Biochemist: How does an antibody grip a site that mixes acidic side chains, greasy patches and exposed backbone? The target is a DUF3107 domain-containing protein from Actinomycetota.

Target: MDIRIGVSHATREISLEMPDDDKSISKTKSAVEAALAGESAILWLTDKRGKETAIPSAKIAFVEFGAPNGDRKMGFGS

Starting Fv: VH: QVQLVQSGAEVKKPGASVKVSCKASGYNFNIHRINWMRQAPGQGLEWMGWITPLLGKTKYADKFQGRVTFTLDTSISTAYMELSRLRSDDTAVYYCARIANAALGFAYWGQGTLVTVSS VL: DVVMTQSPLSLPVTLGQPASISCRSSQSLVDKDGNTRLHWYLQKPGQSPQLLIYKASNRASGVPDRFSGSGSGTDFTLKISRVEAEDVGVYYCMQSIQSPYTFGQGTKLEIK

Here is the predicted structure of the unmutated complex.
């Protein structure tokens, strides 16, 4: 599952490839939701390779999820 | 510009139900909680609960548990609050609100919806 | 539930003079990450509440610097250094440390 995170005062977005199993997707969404709701001070994400990323929740400008059930085109536009 | 626009005022009889809408724009509706508050005339503010579009989860204040239901229509970026078995002391202005990311407080409020319950 | 107690409940102030509003919580509002979950709102006549101060001491976007918040733990203060006519309304403190989120009863600020 692809996730893009905008960070305040940063010129580039953070892009992560997260694990795609249902349990991991739910865990990722729960962590993001808790960070955006202010229930955690740091958003910790572990990508599918085991790389850990830590983002202060106060610095998160936006989060975008890939569309696993949406109209996803793999680099080929119509 | 984050904007929350609520449905118009309602007059209801005791025992009826009311459904208030809150249409969001200017942000990704799917990742932010919508909170609901109410304010009886001349009174203070009371938190009713929240719904999270991302997880489909709800939290209701115990006072409203069993009478309030929060729902969503993500295709039109709209949240709904339904309150059933209305009583006269449910007369209030109902608000939807959202936290700004870093603030932890409600930075964005709807304009409010007056619900009047009278016989 | 966390009880939020404001004082005074009515605050007549002479234009241009300072004002101070107290808010006390029945338990600490400091979370496990060190954030103080206390926020202040102003509700002007006929309007929705607007966020004034978040996390005890931070001014929300567009809020004039004559507004300041202080305190930690259970005792909090909102100060207005010079009251202006546009400051009329009801001020609420709110805690977001635990559900249900609760508000103080409000402080009505009036120009006398």
């Amino acid at each position: 599952m692809d996730i893009r995170i905008g960070v305040s005062h940063a010129t580039r977005e953070i892009s992560l490839e997260m694990p795609d199993d249902d349990k991991s997707i739910s865990k990722t969404k729960s962590a993001v939701e808790a960070a955006l709701a202010g229930e955690s001070a740091i958003l910790w994400l572990t990508d599918k390779r085991g790389k850990e990323t830590a983002i202060p929740s106060a610095k998160i400008a936006f989060v975008e999820f890939g569309a696993p059930n949406g109209d996803r085109k793999m680099g080929f536009g119509s | 510009q984050v904007q929350l626009v609520q449905s118009g005022a309602e007059v209801k009889k005791p025992g009826a139900s009311v459904k208030v809408s809150c249409k969001a724009s200017g942000y990704n509706f799917n990742i932010h909680r919508i909170n609901w508050m109410r304010q009886a005339p001349g009174q203070g503010l009371e938190w009713m609960g929240w719904i999270t579009p991302l997880l489909g989860k709800t939290k209701y204040a115990d006072k409203f548990q069993g009478r309030v239901t929060f729902t969503l229509d993500t295709s039109i970026s709209t949240a709904y609050m339904e309150l059933s078995r209305l009583r006269s002391d449910d007369t209030a202005v109902y608000y939807c609100a959202r936290i700004a990311n870093a603030a932890l407080g409600f930075a964005y409020w709807g304009q409010g919806t007056l619900v009047t319950v009278s016989s | 539930d966390v009880v939020m107690t404001q004082s005074p409940l009515s605050l007549p102030v002479t234009l241009g003079q300072p004002a101070s509003i107290s808010c006390r919580s029945s338990q600490s509002l400091v979370d496990k990450d060190g954030n103080t979950r206390l926020h202040w709102y102003l509700q002007k006549p006929g309007q929705s509440p607007q966020l004034l101060i978040y996390k005890a001491s931070n001014r929300a976007s567009g809020v004039p610097d004559r507004f300041s918040g202080s305190g930690s733990g259970t005792d909090f203060t909102l100060k207005i250094s010079r009251v202006e006519a546009e400051d009329v309304g009801v001020y609420y403190c709110m805690q977001s440390i635990q559900s249900p989120y609760t508000f103080g009863q409000g402080t009505k600020l009036e120009i006398k």

Structural biologist: The structures and binding effects here are all computed, not measured. Binder residues carry HC or LC, for heavy or light chain, and are numbered sequentially along each. Unprefixed residues are the target's.

Biochemist: The first round changes N to V at HC position 28, R to H at HC 33 and T to K at HC 52. The asparagine grazes V63, the arginine salt-bridges E33 and E39, and the threonine meets E33. What do you anticipate?

Structural biologist: A steep predicted decline, with no reliable pose. Losing the salt bridges may contribute.

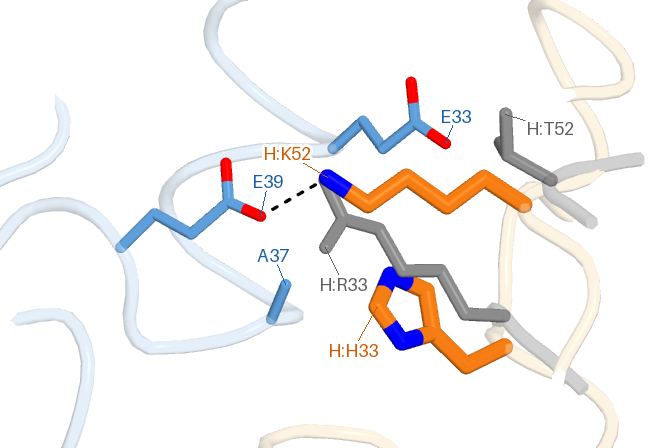
R to H at HC 33 and T to K at HC 52, old side chains gray and new orange, with target E33, A37 and E39 blue. Here and below, any dashes link polar atoms that lie close in one sampled model; the text goes by what most predictions agree on, which may be fewer bonds.

Biochemist: Do I to V at HC 31, which contacts L36 and V63, and R to W at HC 33 undermine the starting design?

Structural biologist: Yes, severely, in the prediction. No dependable pose emerges, but tryptophan cannot replace arginine's charge.

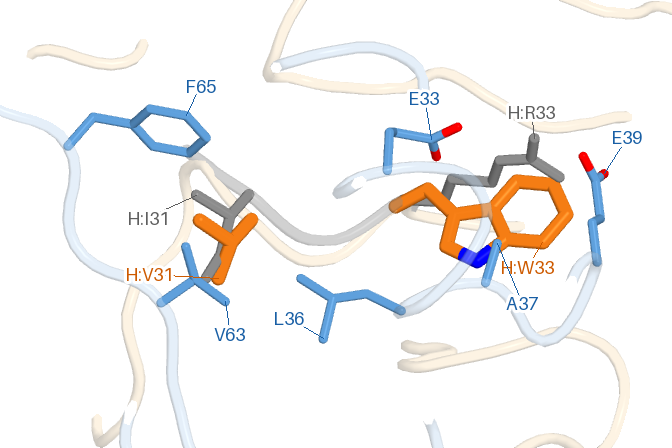
R to W at HC 33 and I to V at HC 31, overlaid on the earlier pose near E33, L36 and E39.

Biochemist: Take N to R at HC 101, which hydrogen-bonds to the I60 backbone, and D to E at LC 33, which rests against A41. The consequence?

Structural biologist: Improvement, predicted to be large, making this the incumbent. The pose shifts, with HC R101 bonding to the backbone of L36, S57 and I60, and LC E33 to that of A41 and I42. Longer side chains probably reach more backbone groups, though neither mutation earns separate credit.

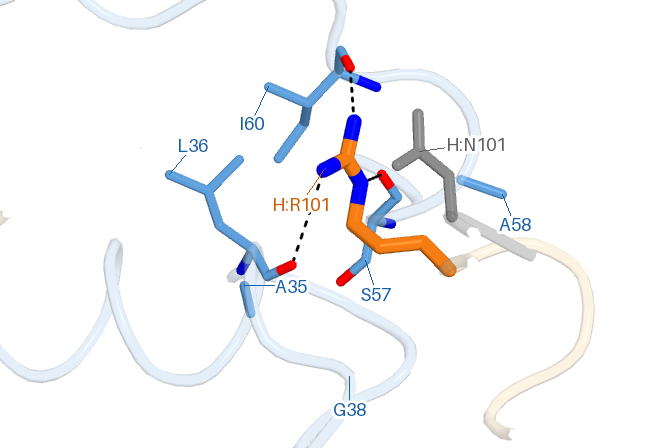
N to R at HC 101 near L36, S57 and I60, with the old binder overlaid on the new pose.

Biochemist: Now L to Y at HC 54, I to Y at HC 99 and R to Y at HC 101. The leucine meets E33, the isoleucine brushes A37, and the arginine makes those backbone bonds. Is the target expected to be held more firmly?

Structural biologist: No, far less firmly, as modelled. The pose is uncertain; three tyrosines may crowd the interface.

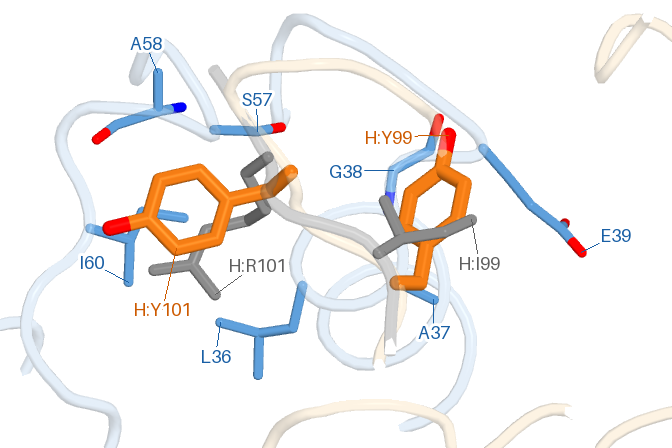
R to Y at HC 101 and I to Y at HC 99, overlaid on the earlier pose near L36, A37 and S57.

Biochemist: What would you expect from W to Y at HC 50, E to Y at LC 33 and Y to H at LC 101? Both original aromatics skim E39, while the glutamate bonds to A41 and I42.

Structural biologist: A predicted decline. LC Y33 still lies against S40 and A41 but loses the backbone bonds, which plausibly need a carboxylate acceptor.

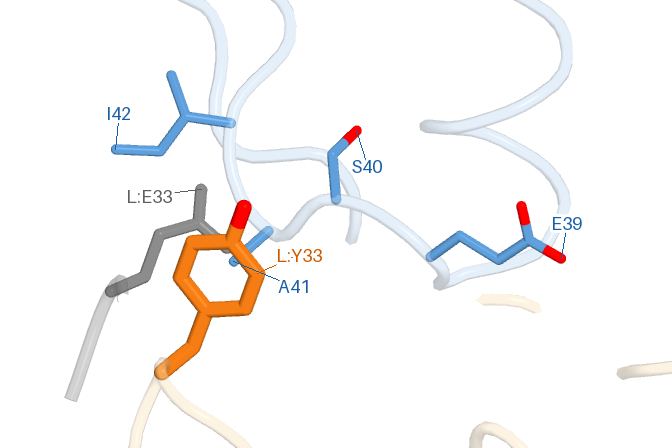
E to Y at LC 33, beside S40, A41 and I42.

Biochemist: Suppose we revert R to N at HC 101 and E to D at LC 33, adding N to D at LC 35, which grazes A41. Does that undermine the incumbent?

Structural biologist: Yes, the computed loss is large. The pose moves, HC N101 bonds to I60 and A61 but not L36 or S57, and LC D33 misses I42. That fits the argument about reach.

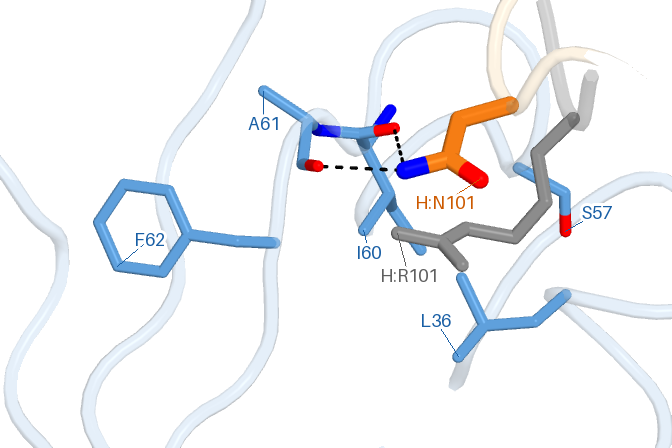
R to N at HC 101 near S57, I60 and A61, with the old binder overlaid on the new pose.

Biochemist: A verdict on R to K at HC 33, the partner of E33 and E39, with A to V at HC 102, which just reaches A58?

Structural biologist: Decline, a sharp one, is predicted, without a trustworthy pose. Charge alone may not replace arginine's forked head, or valine may fit poorly.

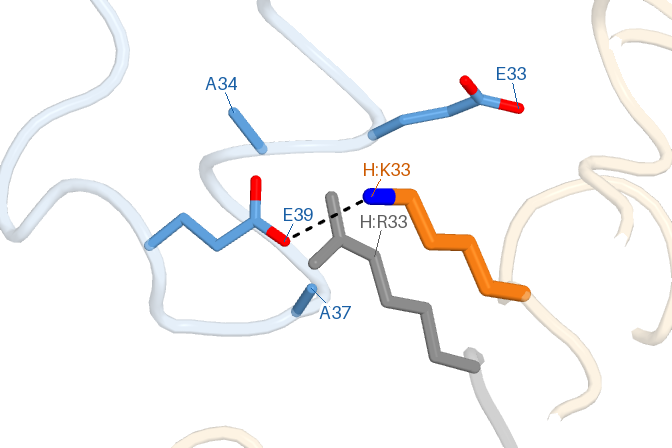
R to K at HC 33, near E33, A37 and E39.

Biochemist: Is predicted binding firmer with R to K at HC 101, L to Y at HC 104 and R to G at LC 37? HC R101 bonds to three backbone sites, HC L104 touches G38, and LC R37 bonds to the G38 and E39 backbone.

Structural biologist: No, it is expected to be much weaker. No convincing pose appears, perhaps because two arginine anchors go at once.

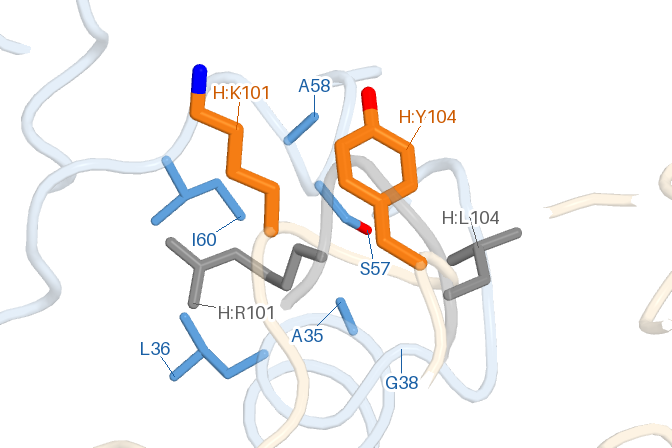
R to K at HC 101 and L to Y at HC 104, overlaid on the earlier pose near L36, G38 and S57.

Biochemist: What do you anticipate from T to S at HC 52, L to F at HC 54 and A to D at HC 100? The first two touch E33; the alanine has no steady partner.

Structural biologist: A predicted improvement, and all three carry forward. HC F54 spreads across V32, E33, L36, V63 and F65, HC S52 keeps a hydrogen bond to E33, and HC D100 makes no lasting contact. The ring probably covers the hydrophobic patch better.

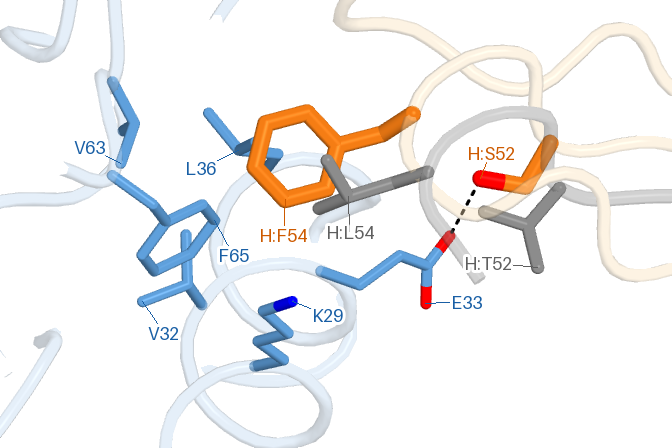
L to F at HC 54 and T to S at HC 52, near V32, E33, L36, V63 and F65.

Biochemist: Do S to A at HC 52, L to G at HC 55 and A to E at HC 102 undermine this incumbent? The serine bonds to E33, the leucine covers K29 and E33, and the alanine skims A58.

Structural biologist: Yes, predicted binding falls. HC E102 settles against A58, but the serine's bond and leucine's packing vanish, and either could matter.

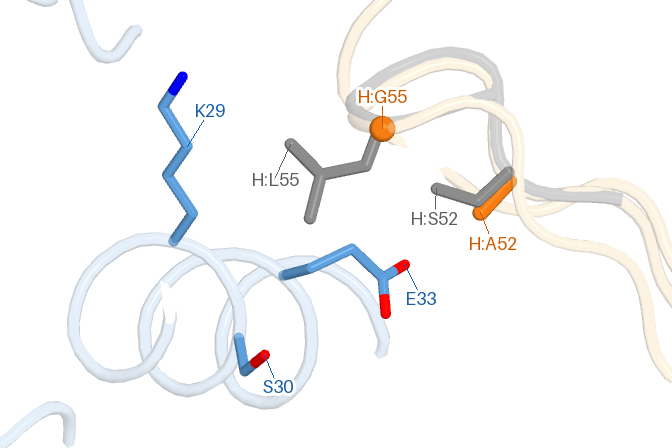
S to A at HC 52 and L to G at HC 55, near K29, S30 and E33.

Biochemist: Sum up three reversions: S to T at HC 52, R to N at HC 101 and E to D at LC 33. These currently bond to E33, to S57 and I60, and to A41 and I42, respectively.

Structural biologist: A modelled decline. In a shifted pose, HC N101 keeps both backbone partners, but the other two lose their bonds, and HC F54 leaves V32 and L36. The cost is probably shared.

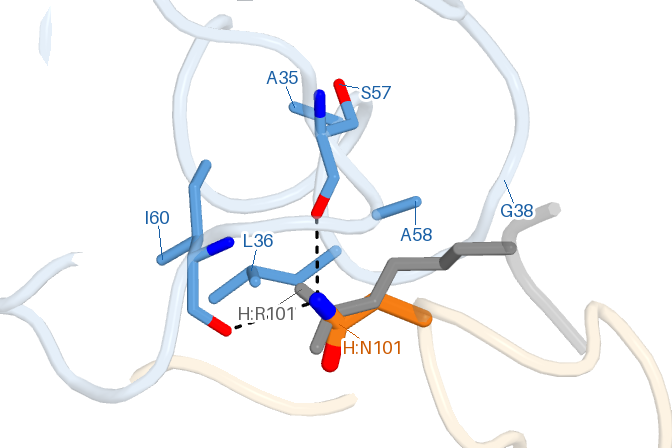
R to N at HC 101, near L36, S57 and I60.

Biochemist: Does the modelled grip tighten with S to K at HC 52 and R to N at LC 37, replacing partners of E33 and of G38 and E39?

Structural biologist: No, it is predicted to loosen greatly, leaving no clear pose. Lysine may be too long despite its suitable charge, and asparagine too short.

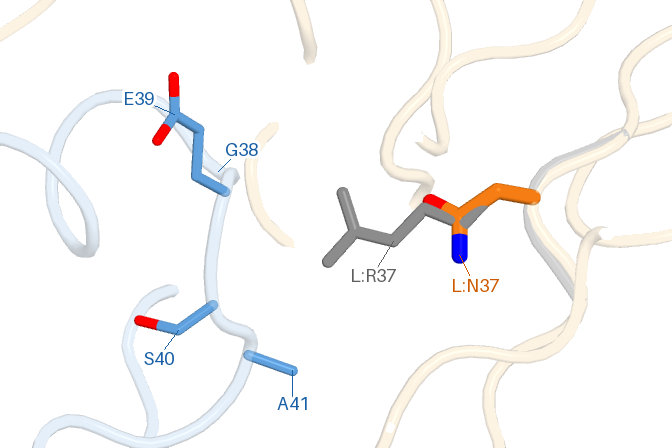
R to N at LC 37, overlaid on the earlier pose near G38 and E39.

Biochemist: What should follow from I to L at HC 31, against L36, and A to E at HC 102, at the edge of A58?

Structural biologist: Essentially no predicted change, so the incumbent stays. HC L31 retains L36 and HC E102 leans on A58, suggesting some tolerance at both positions.

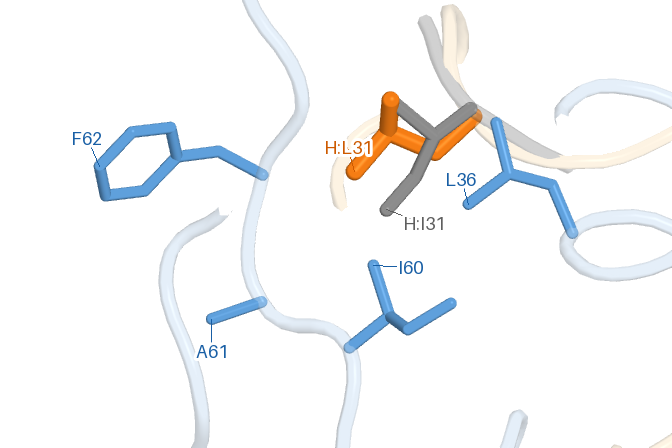
I to L at HC 31, near L36, I60 and F62.

Biochemist: Do E to A at LC 33, the partner of A41 and I42, and Y to I at LC 101, which brushes E39, undermine the incumbent?

Structural biologist: Yes, by prediction. LC A33 touches I42 but its methyl cannot hydrogen-bond, a likely cost. LC I101 has no stable contact.

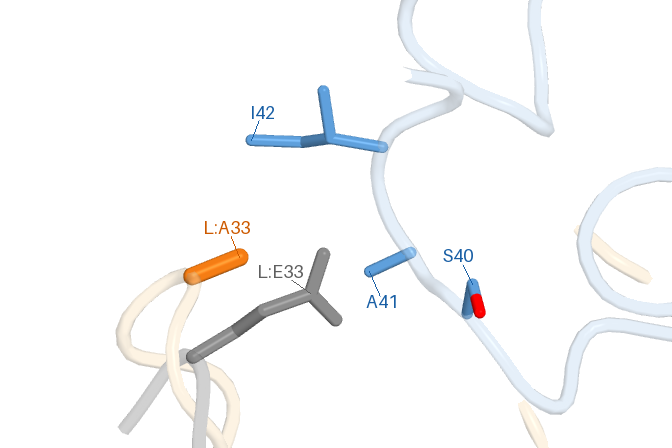
E to A at LC 33, beside S40, A41 and I42.

Biochemist: A verdict on R to Y at HC 33, A to S at HC 102 and R to T at LC 37? Both arginines engage E39, and the alanine grazes A58.

Structural biologist: Decline, computed to be large. HC Y33 hydrogen-bonds to E33 but forms no salt bridges, LC T37 loses touch, and HC S102 remains marginal. Removing two cations beside an acidic surface probably hurts.

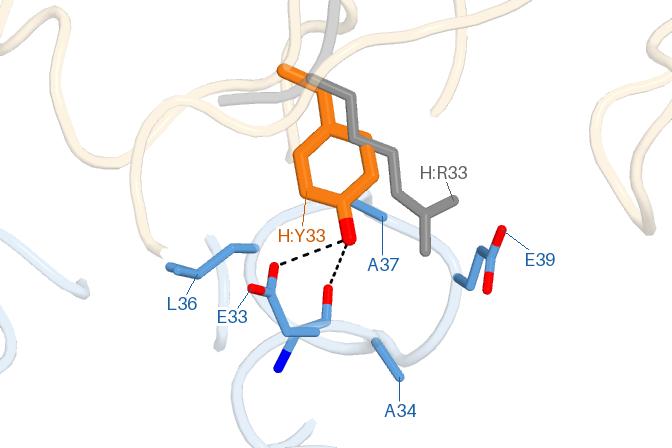
R to Y at HC 33, near E33, L36, A37 and E39.

Biochemist: Is the target predicted to be bound more firmly with I to L at HC 31, F to L at HC 54 and V to L at LC 30? The isoleucine meets L36, the phenylalanine covers the hydrophobic patch, and the valine lacks steady contact.

Structural biologist: No, less firmly, as modelled. HC L31 adds F62, but HC L54 keeps only E33 and F65, which suggests the ring matters.

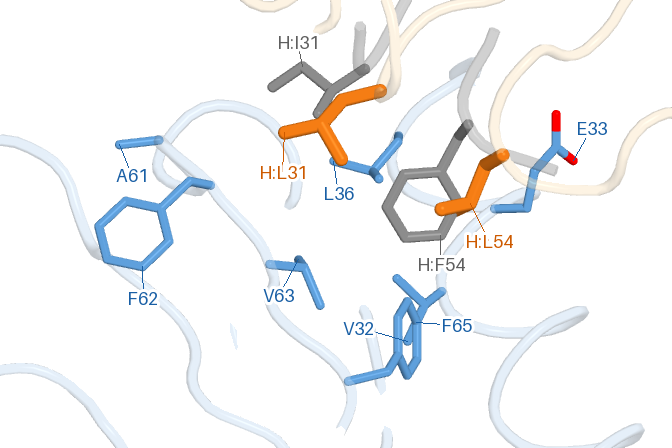
F to L at HC 54 and I to L at HC 31, near V32, L36, F62 and F65.

Biochemist: Which design is best overall, and what does this target want?

Structural biologist: The ninth round's, predicted to bind far better than the start. It carries HC S52, F54, D100 and R101, plus LC E33.

Final Fv: VH: QVQLVQSGAEVKKPGASVKVSCKASGYNFNIHRINWMRQAPGQGLEWMGWISPFLGKTKYADKFQGRVTFTLDTSISTAYMELSRLRSDDTAVYYCARIDRAALGFAYWGQGTLVTVSS VL: DVVMTQSPLSLPVTLGQPASISCRSSQSLVDKEGNTRLHWYLQKPGQSPQLLIYKASNRASGVPDRFSGSGSGTDFTLKISRVEAEDVGVYYCMQSIQSPYTFGQGTKLEIK

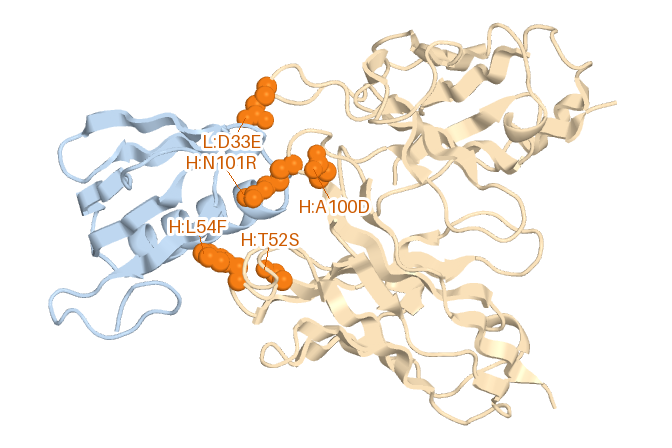
The final complex, target pale blue and binder pale orange, with mutated side chains as orange spheres.

Structural biologist: The predictions favor arginine at HC 33 to pair with E33 and E39, and long polar side chains to reach exposed backbone: arginines at HC 101 and LC 37, and glutamate at LC 33. They also favor phenylalanine at HC 54 over the hydrophobic patch, a small hydroxyl at HC 52, and aliphatic packing at HC 31 and HC 55. Because the mutations come in groups, each preference is an inference. On that evidence, avoid replacing those arginines, shortening the glutamate, shrinking the phenylalanine or putting lysine at HC 52.